# Shaping an antibody against a Nocardia recombinase domain

How can an antibody grip a surface that mixes acidic and hydrophobic side chains? Carboxylates shed water reluctantly unless offered hydrogen bonds or positive charge, while their nonpolar neighbours need close packing. That was the problem posed by this site on a resolvase/invertase-type recombinase catalytic domain-containing protein from Nocardia.

Target sequence: MTFLALGYLRTDVSRQQREWDEARIRSLARRLGYDLADTIACDADDPVQVQRLMETVHELDVEAVIVPTADHFDEHTVPAELIKVTDVITVAPEQTFARWSTGALPRHD

Starting antibody Fv: VH: EVQLEESGPELVRPGTSVKISCKASGYKFTYLRIGWVKQRPGHGFEWIGDINPNDGDTTNNEKFRGKAILTADTSSSTAYMQLSSLTSEDSAVYFCARLGGSSYDYDYWGQGTSVTVSS VL: DIVLTQAAFSNPVTLGASASISCRSSKSLLHNRGRNFLYWYLQKPGQSPQLLIYQASKRFSGAPDRFSGSGSGTDFTLRISRVEAEDVGVYYCAQNLEDPLTFGGGTKLEIK

In silico complex, binder last:
């Protein structure tokens, strides 16, 4: 049984380190027991980067998104809306933003 | 719409090889594994293996080690299965199928490729 | 290898009645977080299989709501309410907990 992960990076953040960043994502995915489906690379000009990522997460039923650092997101911060739908894992520093630890508790109103 | 289109029926001689194709459309080919399943009357379904098109990694049923080789061509969005050293036991319908996400098993299937091994 | 056992034929049913199809696993299919890696497929005559139920009880997109799955661990049931003529075919359970992936022998739905 295999749980899926997606890699994510911005090419304007990785720049010349892109191959290293992709390798680090793949290595971490393997060590943590994920099957890495792809690493999605976005340009600075993509207007809906996180929204498109969330749609892919839902479509593929992905368990985690793996990124080199939080710098690949706006304001250098892992988006709360992304964590609500999947775990997010940074490579450096290695840190897991688990969906149930940072997403709101279910409301039973 | 997700579609998997397999190559047409094969009539082949014992001891030869055959290569079946599975062309995927309607999603990004590299995102999900493509698996292969054999169906014969009286033997049900037998899983052969799967391939991750992104890096070519395969998981194979030991029963088919040496019999089936799985490959993928990302430029054409096509997965392949080559069956070698064919015998009458290889006569079957072969399906490709997409392994859908972490929660799903094979969610979309090709139409099946009939292979008949005849002397 | 995990063996999935199904009867070859369902109990015959009339159109509009309910049918139940059982699957027994040689090993528990219940895994972490309460997921059962048990799946149900329908193969209609002359067609490829189609996924109906995933994780024992969840309907796949496009599966009619008259199909429901239940059970956990080693014993699983597919229930078809209000059986229609288009439901004729062979129903397979499958497991994706361990390699090799394995299928039950299939249960043919019989209509009186």
């Amino acid at each position: 049984m295999t749980f899926l992960a997606l890699g994510y990076l911005r090419t304007d953040v990785s720049r010349q380190q892109r191959e290293w960043d992709e390798a680090r994502i793949r290595s971490l995915a393997r060590r943590l027991g994920y099957d890495l489906a792809d690493t999605i690379a976005c340009d600075a000009d993509d207007p809906v980067q996180v929204q498109r990522l969330m749609e892919t997460v839902h479509e593929l039923d992905v368990e985690a998104v793996i990124v080199p650092t939080a710098d690949h997101f706006d304001e250098h911060t892992v988006p709360a809306e992304l964590i609500k739908v999947t775990d997010v894992i940074t490579v450096a520093p290695e840190q897991t933003f688990a969906r149930w630890s940072t997403g709101a508790l279910p409301r039973h109103d | 719409e997700v579609q998997l289109e397999e190559s047409g029926p094969e009539l082949v001689r014992p001891g030869t090889s055959v290569k079946i194709s599975c062309k995927a459309s309607g999603y990004k080919f590299t995102y999900l594994r493509i698996g292969w399943v054999k169906q014969r009357p009286g033997h049900g379904f037998e899983w052969i293996g799967d391939i991750n098109p992104n890096d070519g990694d395969t998981t194979n049923n030991e029963k088919f080690r040496g019999k089936a080789i799985l490959t993928a061509d990302t430029s054409s969005s096509t997965a392949y299965m080559q069956l070698s050293s064919l015998t009458s036991e290889d006569s079957a319908v072969y399906f490709c199928a997409r392994l859908g996400g972490s929660s799903y098993d094979y969610d979309y299937w090709g139409q099946g490729t009939s292979v008949t091994v005849s002397s | 290898d995990i063996v999935l056992t199904q009867a070859a034929f369902s109990n015959p049913v009339t159109l509009g009645a309910s049918a139940s199809i059982s699957c027994r696993s040689s090993k528990s299919l219940l895994h972490n977080r309460g997921r059962n890696f048990l799946y149900w497929y329908l193969q209609k005559p002359g067609q490829s299989p189609q996924l109906l139920i995933y994780q024992a009880s969840k309907r796949f997109s496009g599966a009619p709501d008259r199909f429901s799955g239940s059970g956990s661990g080693t014993d699983f049931t597919l229930r078809i309410s209000r059986v229609e003529a288009e439901d004729v075919g062979v129903y397979y359970c499958a497991q994706n907990l361990e390699d090799p992936l394995t299928f039950g022998g299939g249960t043919k739905l019989e209509i009186k």

All structures and binding outcomes here were computed, and none was measured. Antibody residues are marked HC (heavy chain) or LC (light chain) and numbered sequentially along each chain; unmarked residues belong to the target. Each mutant was compared with its parent, the best design up to that point.

At the outset, HC K28, R33 and D55 formed salt bridges with D38, D35 and R26, respectively, and LC R35 paired with E63. HC Y31 and LC F37 supplied aromatic packing, and HC S102 and S103 hydrogen-bonded to D61.

## Mutant 1

HC Y104R with LC D99Y and L101M was predicted to improve binding. None of the old residues had held a steady contact. In CDR-H3, the new arginine packed against M1 and F3 and hydrogen-bonded to the T2 backbone, plausibly helped by its long, flexible stem. In CDR-L3, the tyrosine only grazed M1 and T2, and the methionine made no lasting contact. This mutant became the parent.

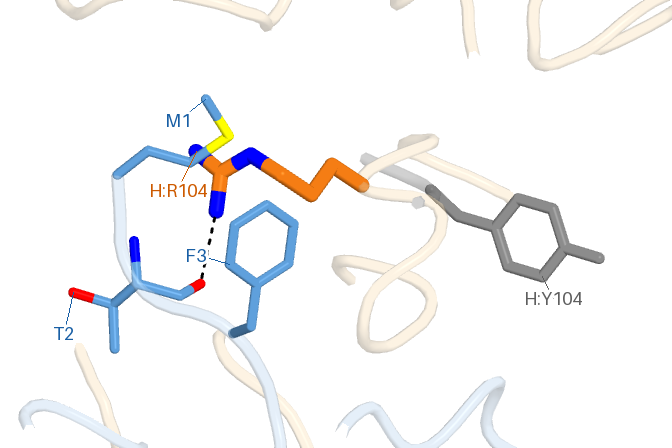
HC Y104R beside M1, T2 and F3, with the old side chain gray, the new one orange and target residues blue. These views use one predicted model apiece and draw its polar contacts as dashes; only those that persist from model to model count as bonds in the text.

## Mutant 2

With HC Y31K and N54G plus LC R35L and L97N, computed binding went down sharply. No reliable pose emerged. In the parent, HC Y31 of CDR-H1 had covered A37, D38 and L60 and hydrogen-bonded to D38, while LC R35 of CDR-L1 had paired with E63. Removing both the ring and that charge probably cost a great deal.

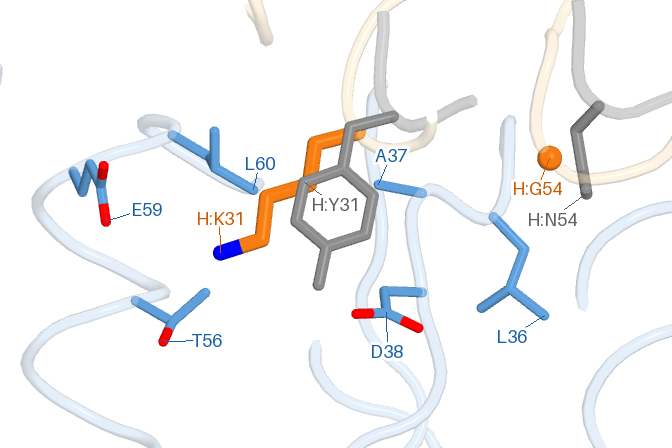
HC Y31K and N54G near L36, A37, D38 and L60.

## Mutant 3

HC R33F with LC R35H and F37Y ranked far lower. The model could not place it with confidence. The arginines had formed salt bridges with D35 and E63, which neither phenylalanine nor a mostly neutral histidine could be expected to replace. The effect of adding a hydroxyl beside F3 could not be separated out.

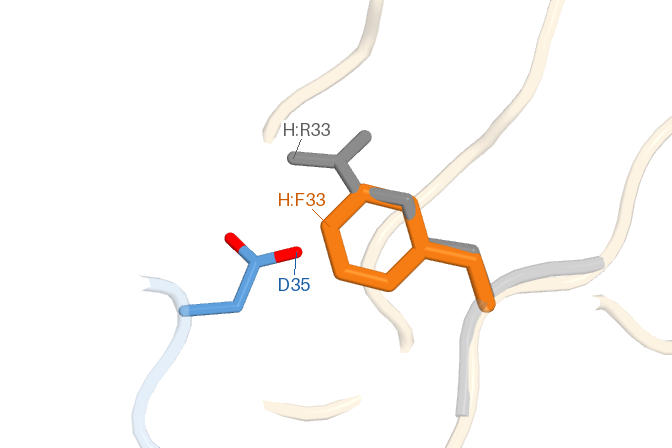
HC R33F near D35, laid onto the parent's pose.

## Mutant 4

Predicted affinity fell steeply for HC T30Y, Y31F and R104E with LC H31D. The pose became uncertain. Phenylalanine lacked the hydroxyl with which HC Y31 could bond to D38, and the two new carboxylates may have been repelled by this acidic site.

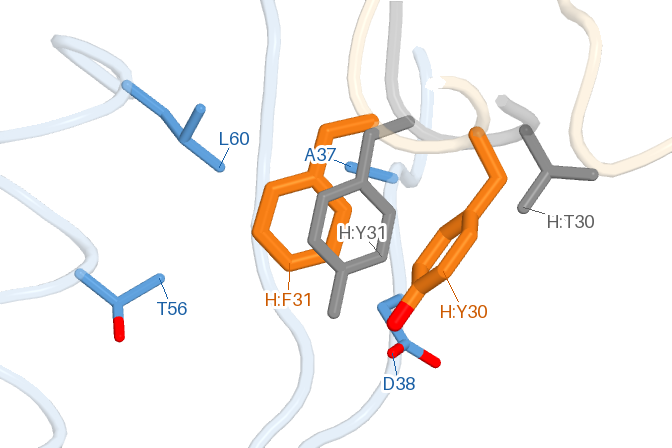
HC Y31F and T30Y near A37, D38 and L60.

## Mutant 5

LC R33Y with the reversion LC Y99D was predicted to be beneficial. The CDR-L1 arginine had paired with E63 but lay close to the like-charged R99. Tyrosine packed on R99 and D87 and hydrogen-bonded to D87, suggesting that a neutral, polar ring suited these mixed charges. LC position 99 had only faint contacts either way. Although HC K28 lost its bridge to D38, both mutations were carried forward.

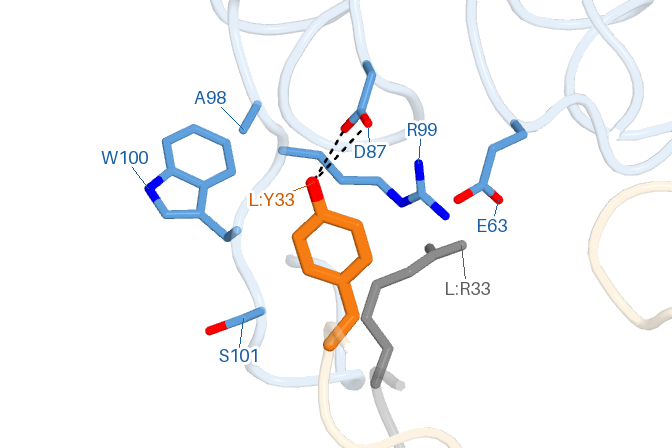
LC R33Y among E63, D87 and R99.

## Mutant 6

HC G101L with LC G34Y, R35K and L97Y was predicted to impair binding severely. No dependable pose was found. HC G101 had lain just against F3, L4, L60 and D61, where leucine may not have fitted. Lysine kept the charge at LC position 35, though not arginine's reach or bonding geometry.

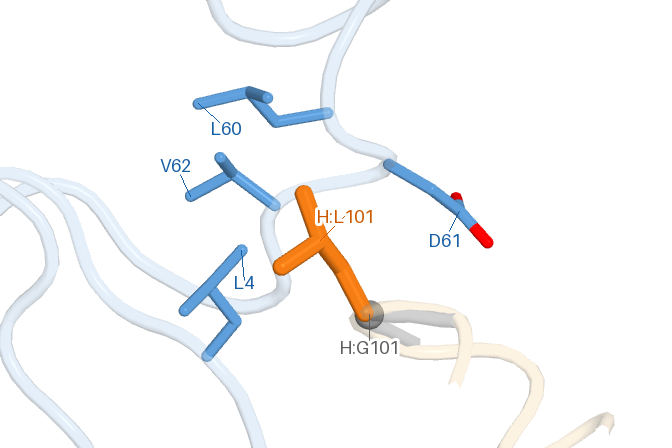
HC G101L near L4, L60 and D61, laid onto the parent's pose.

## Mutant 7

Computed binding went up with HC D105G and LC D99Y. The pose shifted, and where the aspartate at LC position 99 had only brushed M1, tyrosine packed on it and hydrogen-bonded to T2. HC S102 regained contacts with F3 and L4, while HC R104 left M1 and F3. HC position 105 had no steady contact, but less negative charge or a more flexible CDR-H3 may have helped. This became the parent.

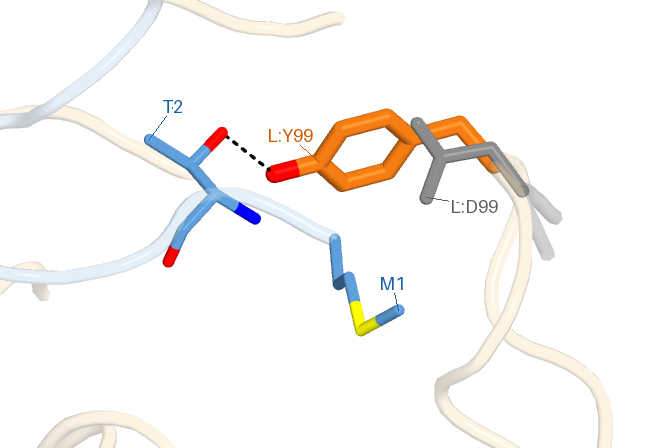
LC D99Y beside M1 and T2.

## Mutant 8

HC S102T with LC Y99R was predicted to be neutral. Threonine retained a small hydroxyl-bearing side chain and most of the serine's hydrogen bonds, including those to the L4 and D61 backbone. Arginine still bonded to T2 but gave up the packing on M1. The parent was kept.

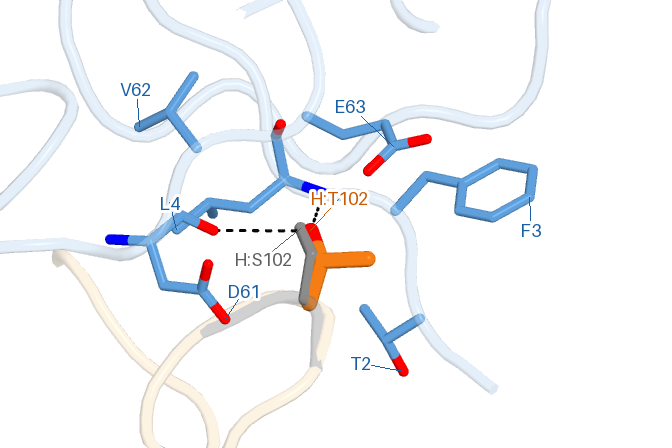
HC S102T among F3, L4, D61 and E63.

## Mutant 9

HC S102G with LC F37L, K58N and F60Y ranked much lower. Glycine replaced the serine's network to L4, D61 and E63 with a lone backbone bond to L60, and HC S103 let go of D61. Leucine still reached M1 but no longer F3. These losses seemed likelier causes than the two CDR-L2 mutations, which lay out of contact.

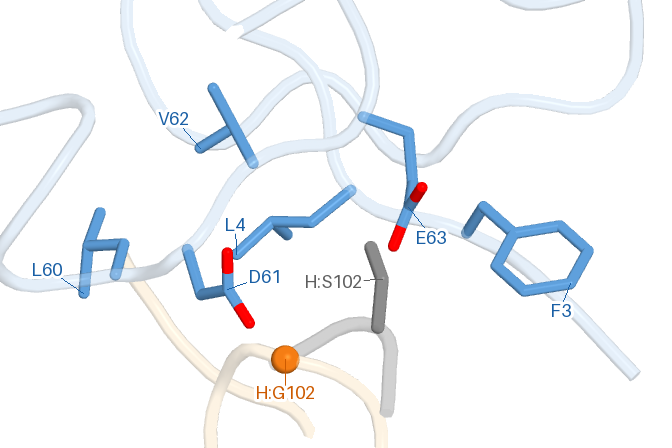
HC S102G near L4, L60, D61 and E63.

## Mutant 10

Predicted affinity fell with HC Y31W and LC N32S, Y33K and Y99L. Tryptophan preserved the contacts of HC Y31. Lysine traded the ring's packing on D87 and R99 for F3 packing and salt bridges to E63 and D87, while leucine lost the bonds to T2. Extra salt bridges were evidently not enough, perhaps because exposed ion pairs compete with water.

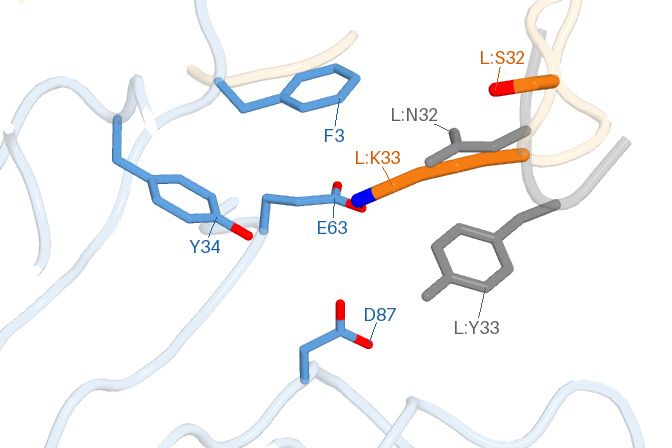
LC Y33K and N32S near F3, E63 and D87, with the parent laid onto the new pose.

## Mutant 11

HC R33A and S102H with LC F37V and Y99I were predicted to be strongly deleterious. The complex had no trustworthy pose. Alanine could not pair with D35, valine offered M1 and F3 less surface, and histidine was probably too large for the serine's niche.

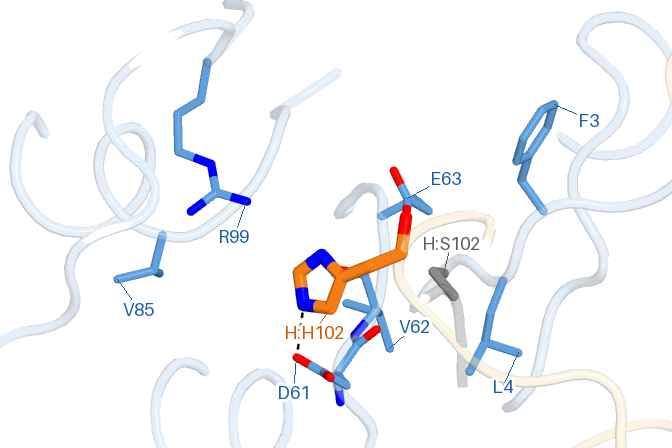
HC S102H near F3, L4, D61 and E63.

## Mutant 12

LC Y33R with LC F37L ranked lower. Arginine formed salt bridges with E63 and D87 and packed on W100, but the packing on R99 disappeared. Leucine again lost F3. Either ring's removal could have explained the decline.

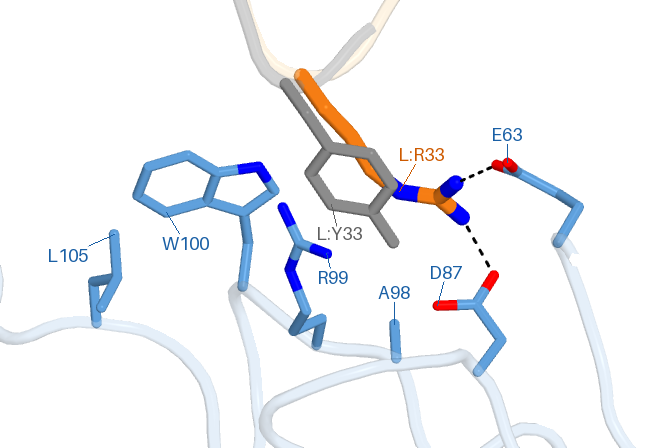
LC Y33R near E63, D87, R99 and W100.

## Mutant 13

For HC G100N with LC Y54Q, computed binding went down. Asparagine, like glycine, only skimmed D61, and the LC framework position made no steady contact. The cause was unclear, though HC S102 lost its hold on F3 and L4, hinting at a disturbed CDR-H3.

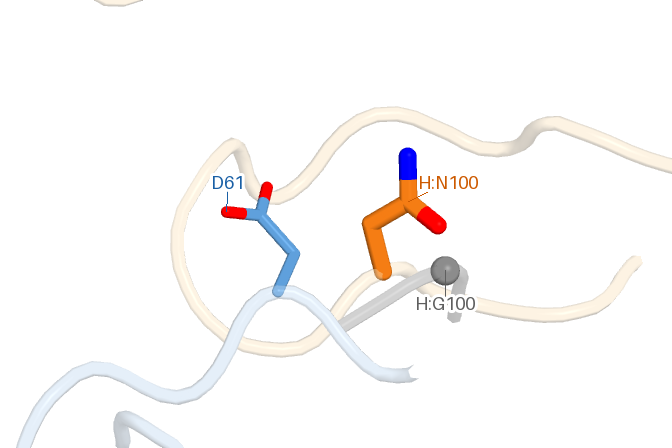
HC G100N beside D61.

## Mutant 14

HC Y31S and R104L with LC H31S and K58Q were predicted to impair binding greatly. No convincing pose remained. The serines replaced rings that had covered A37, D38 and L60 on the HC side and M1 and F3 on the LC side. Leucine also removed a positive charge beside D61.

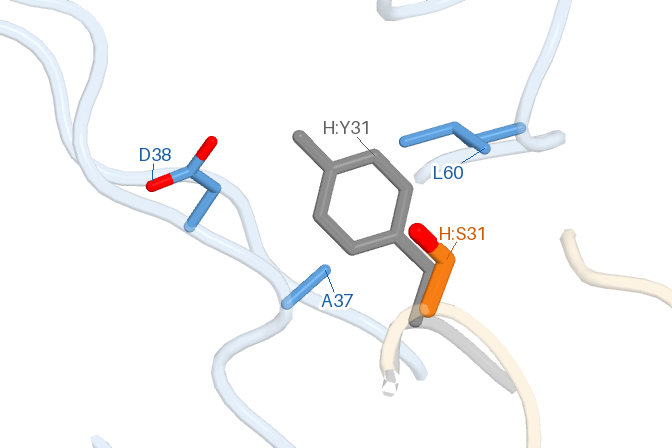
HC Y31S near A37, D38 and L60, laid onto the parent's pose.

## Mutant 15

Predicted affinity rose with LC G34N, N96S, L97I and Y99S. LC S96 made a backbone-to-backbone hydrogen bond with M1, which the asparagine had only grazed. Yet LC I97 touched M1 less than leucine had, LC S99 lost the tyrosine's contacts, and LC N34 made none. HC L99 gained packing on T2. A better-seated target N-terminus may have outweighed the losses, and all four mutations passed into the parent.

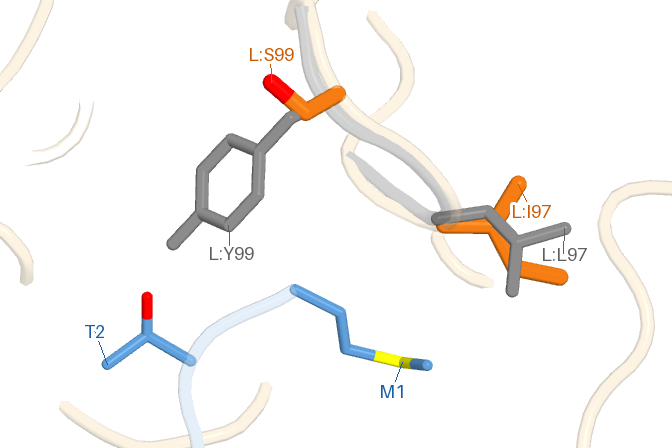
LC Y99S and L97I beside M1 and T2.

## Mutant 16

HC Y31I and L32Y with LC R35L sent computed binding far down. Isoleucine kept A37 and L60 but lost D38, and leucine abandoned E63. The pose shifted, and HC Y32's new packing on L4 and bond to the L60 backbone apparently could not compensate.

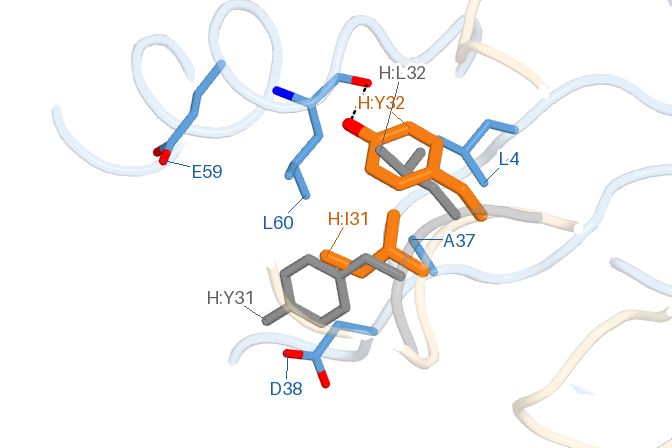
HC Y31I and L32Y near L4, A37, D38 and L60.

## Mutant 17

HC G100R with HC S103W was predicted to be highly deleterious. Arginine reached the E59 backbone, and tryptophan packed across M1, T2 and F3. However, the serine's bonds to D61 vanished, and HC S102 lost F3 and L4. Bulk seemed to disrupt the loop's close polar fit.

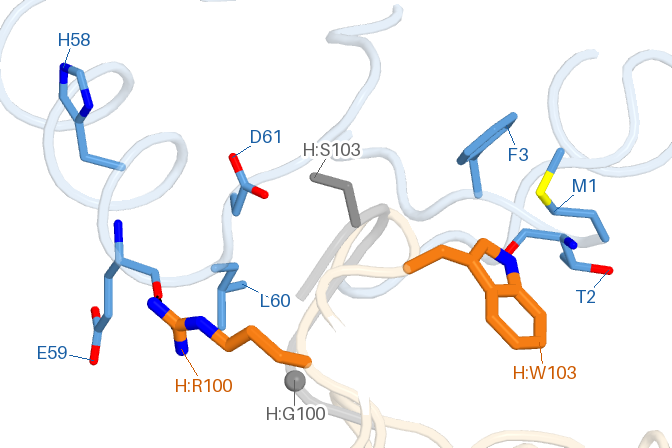
HC S103W and G100R near M1, T2, F3, E59 and D61.

## Mutant 18

LC Y33V with LC R35L ranked far below the parent. Neither aliphatic residue held a steady contact, so the interactions of these positions with D87, R99 and E63 were lost. The pose moved, and CDR-H3 lost some contacts with D61 and E63.

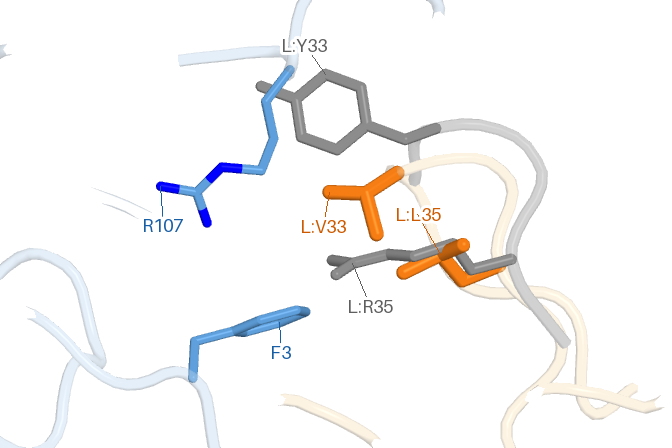
LC Y33V and R35L with F3 and R107, the parent laid onto the new pose.

## What this target wants from a binder

Mutant 15 was the best design, with a confidently modelled interface and predicted binding far above that of the start. It carried HC Y104R and D105G, and LC R33Y, G34N, N96S, L97I, D99S and L101M.

Final sequence: VH: EVQLEESGPELVRPGTSVKISCKASGYKFTYLRIGWVKQRPGHGFEWIGDINPNDGDTTNNEKFRGKAILTADTSSSTAYMQLSSLTSEDSAVYFCARLGGSSRGYDYWGQGTSVTVSS VL: DIVLTQAAFSNPVTLGASASISCRSSKSLLHNYNRNFLYWYLQKPGQSPQLLIYQASKRFSGAPDRFSGSGSGTDFTLRISRVEAEDVGVYYCAQSIESPMTFGGGTKLEIK

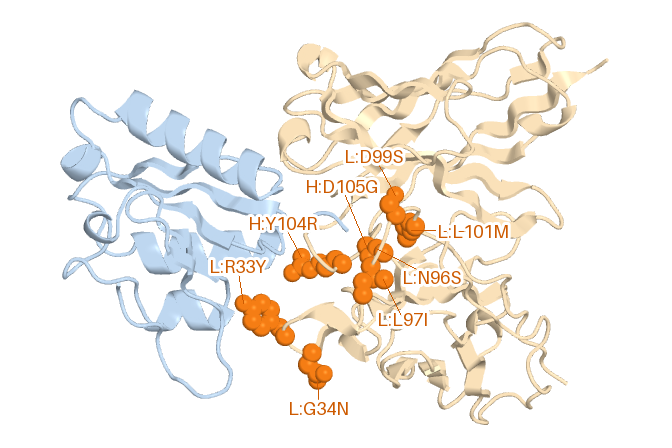
The final complex, with the target pale blue, the antibody pale orange and side chains that differ from the start as orange spheres.

Mutations always came in groups, so individual preferences remain inferences. The predictions favored a compact CDR-H3: glycines at HC positions 100 and 101, serine or threonine at 102 to bond with the backbone around L4 and D61, and serine at 103 and arginine at 104 to engage D61.

Around that centre, they favored arginines at HC 33 and LC 35, facing D35 and E63. Rings suited the flanks: HC Y31 over A37, D38 and L60, LC F37 and H31 by the target's N-terminus, and LC Y33 across D87 and R99. LC S96 added a backbone bond to M1, while LC position 99 tolerated varied side chains.

The predictions argued against crowding the small CDR-H3 residues, replacing the two salt-bridging arginines, shrinking the rings, or swapping LC Y33 for a positive charge, even when that created new salt bridges.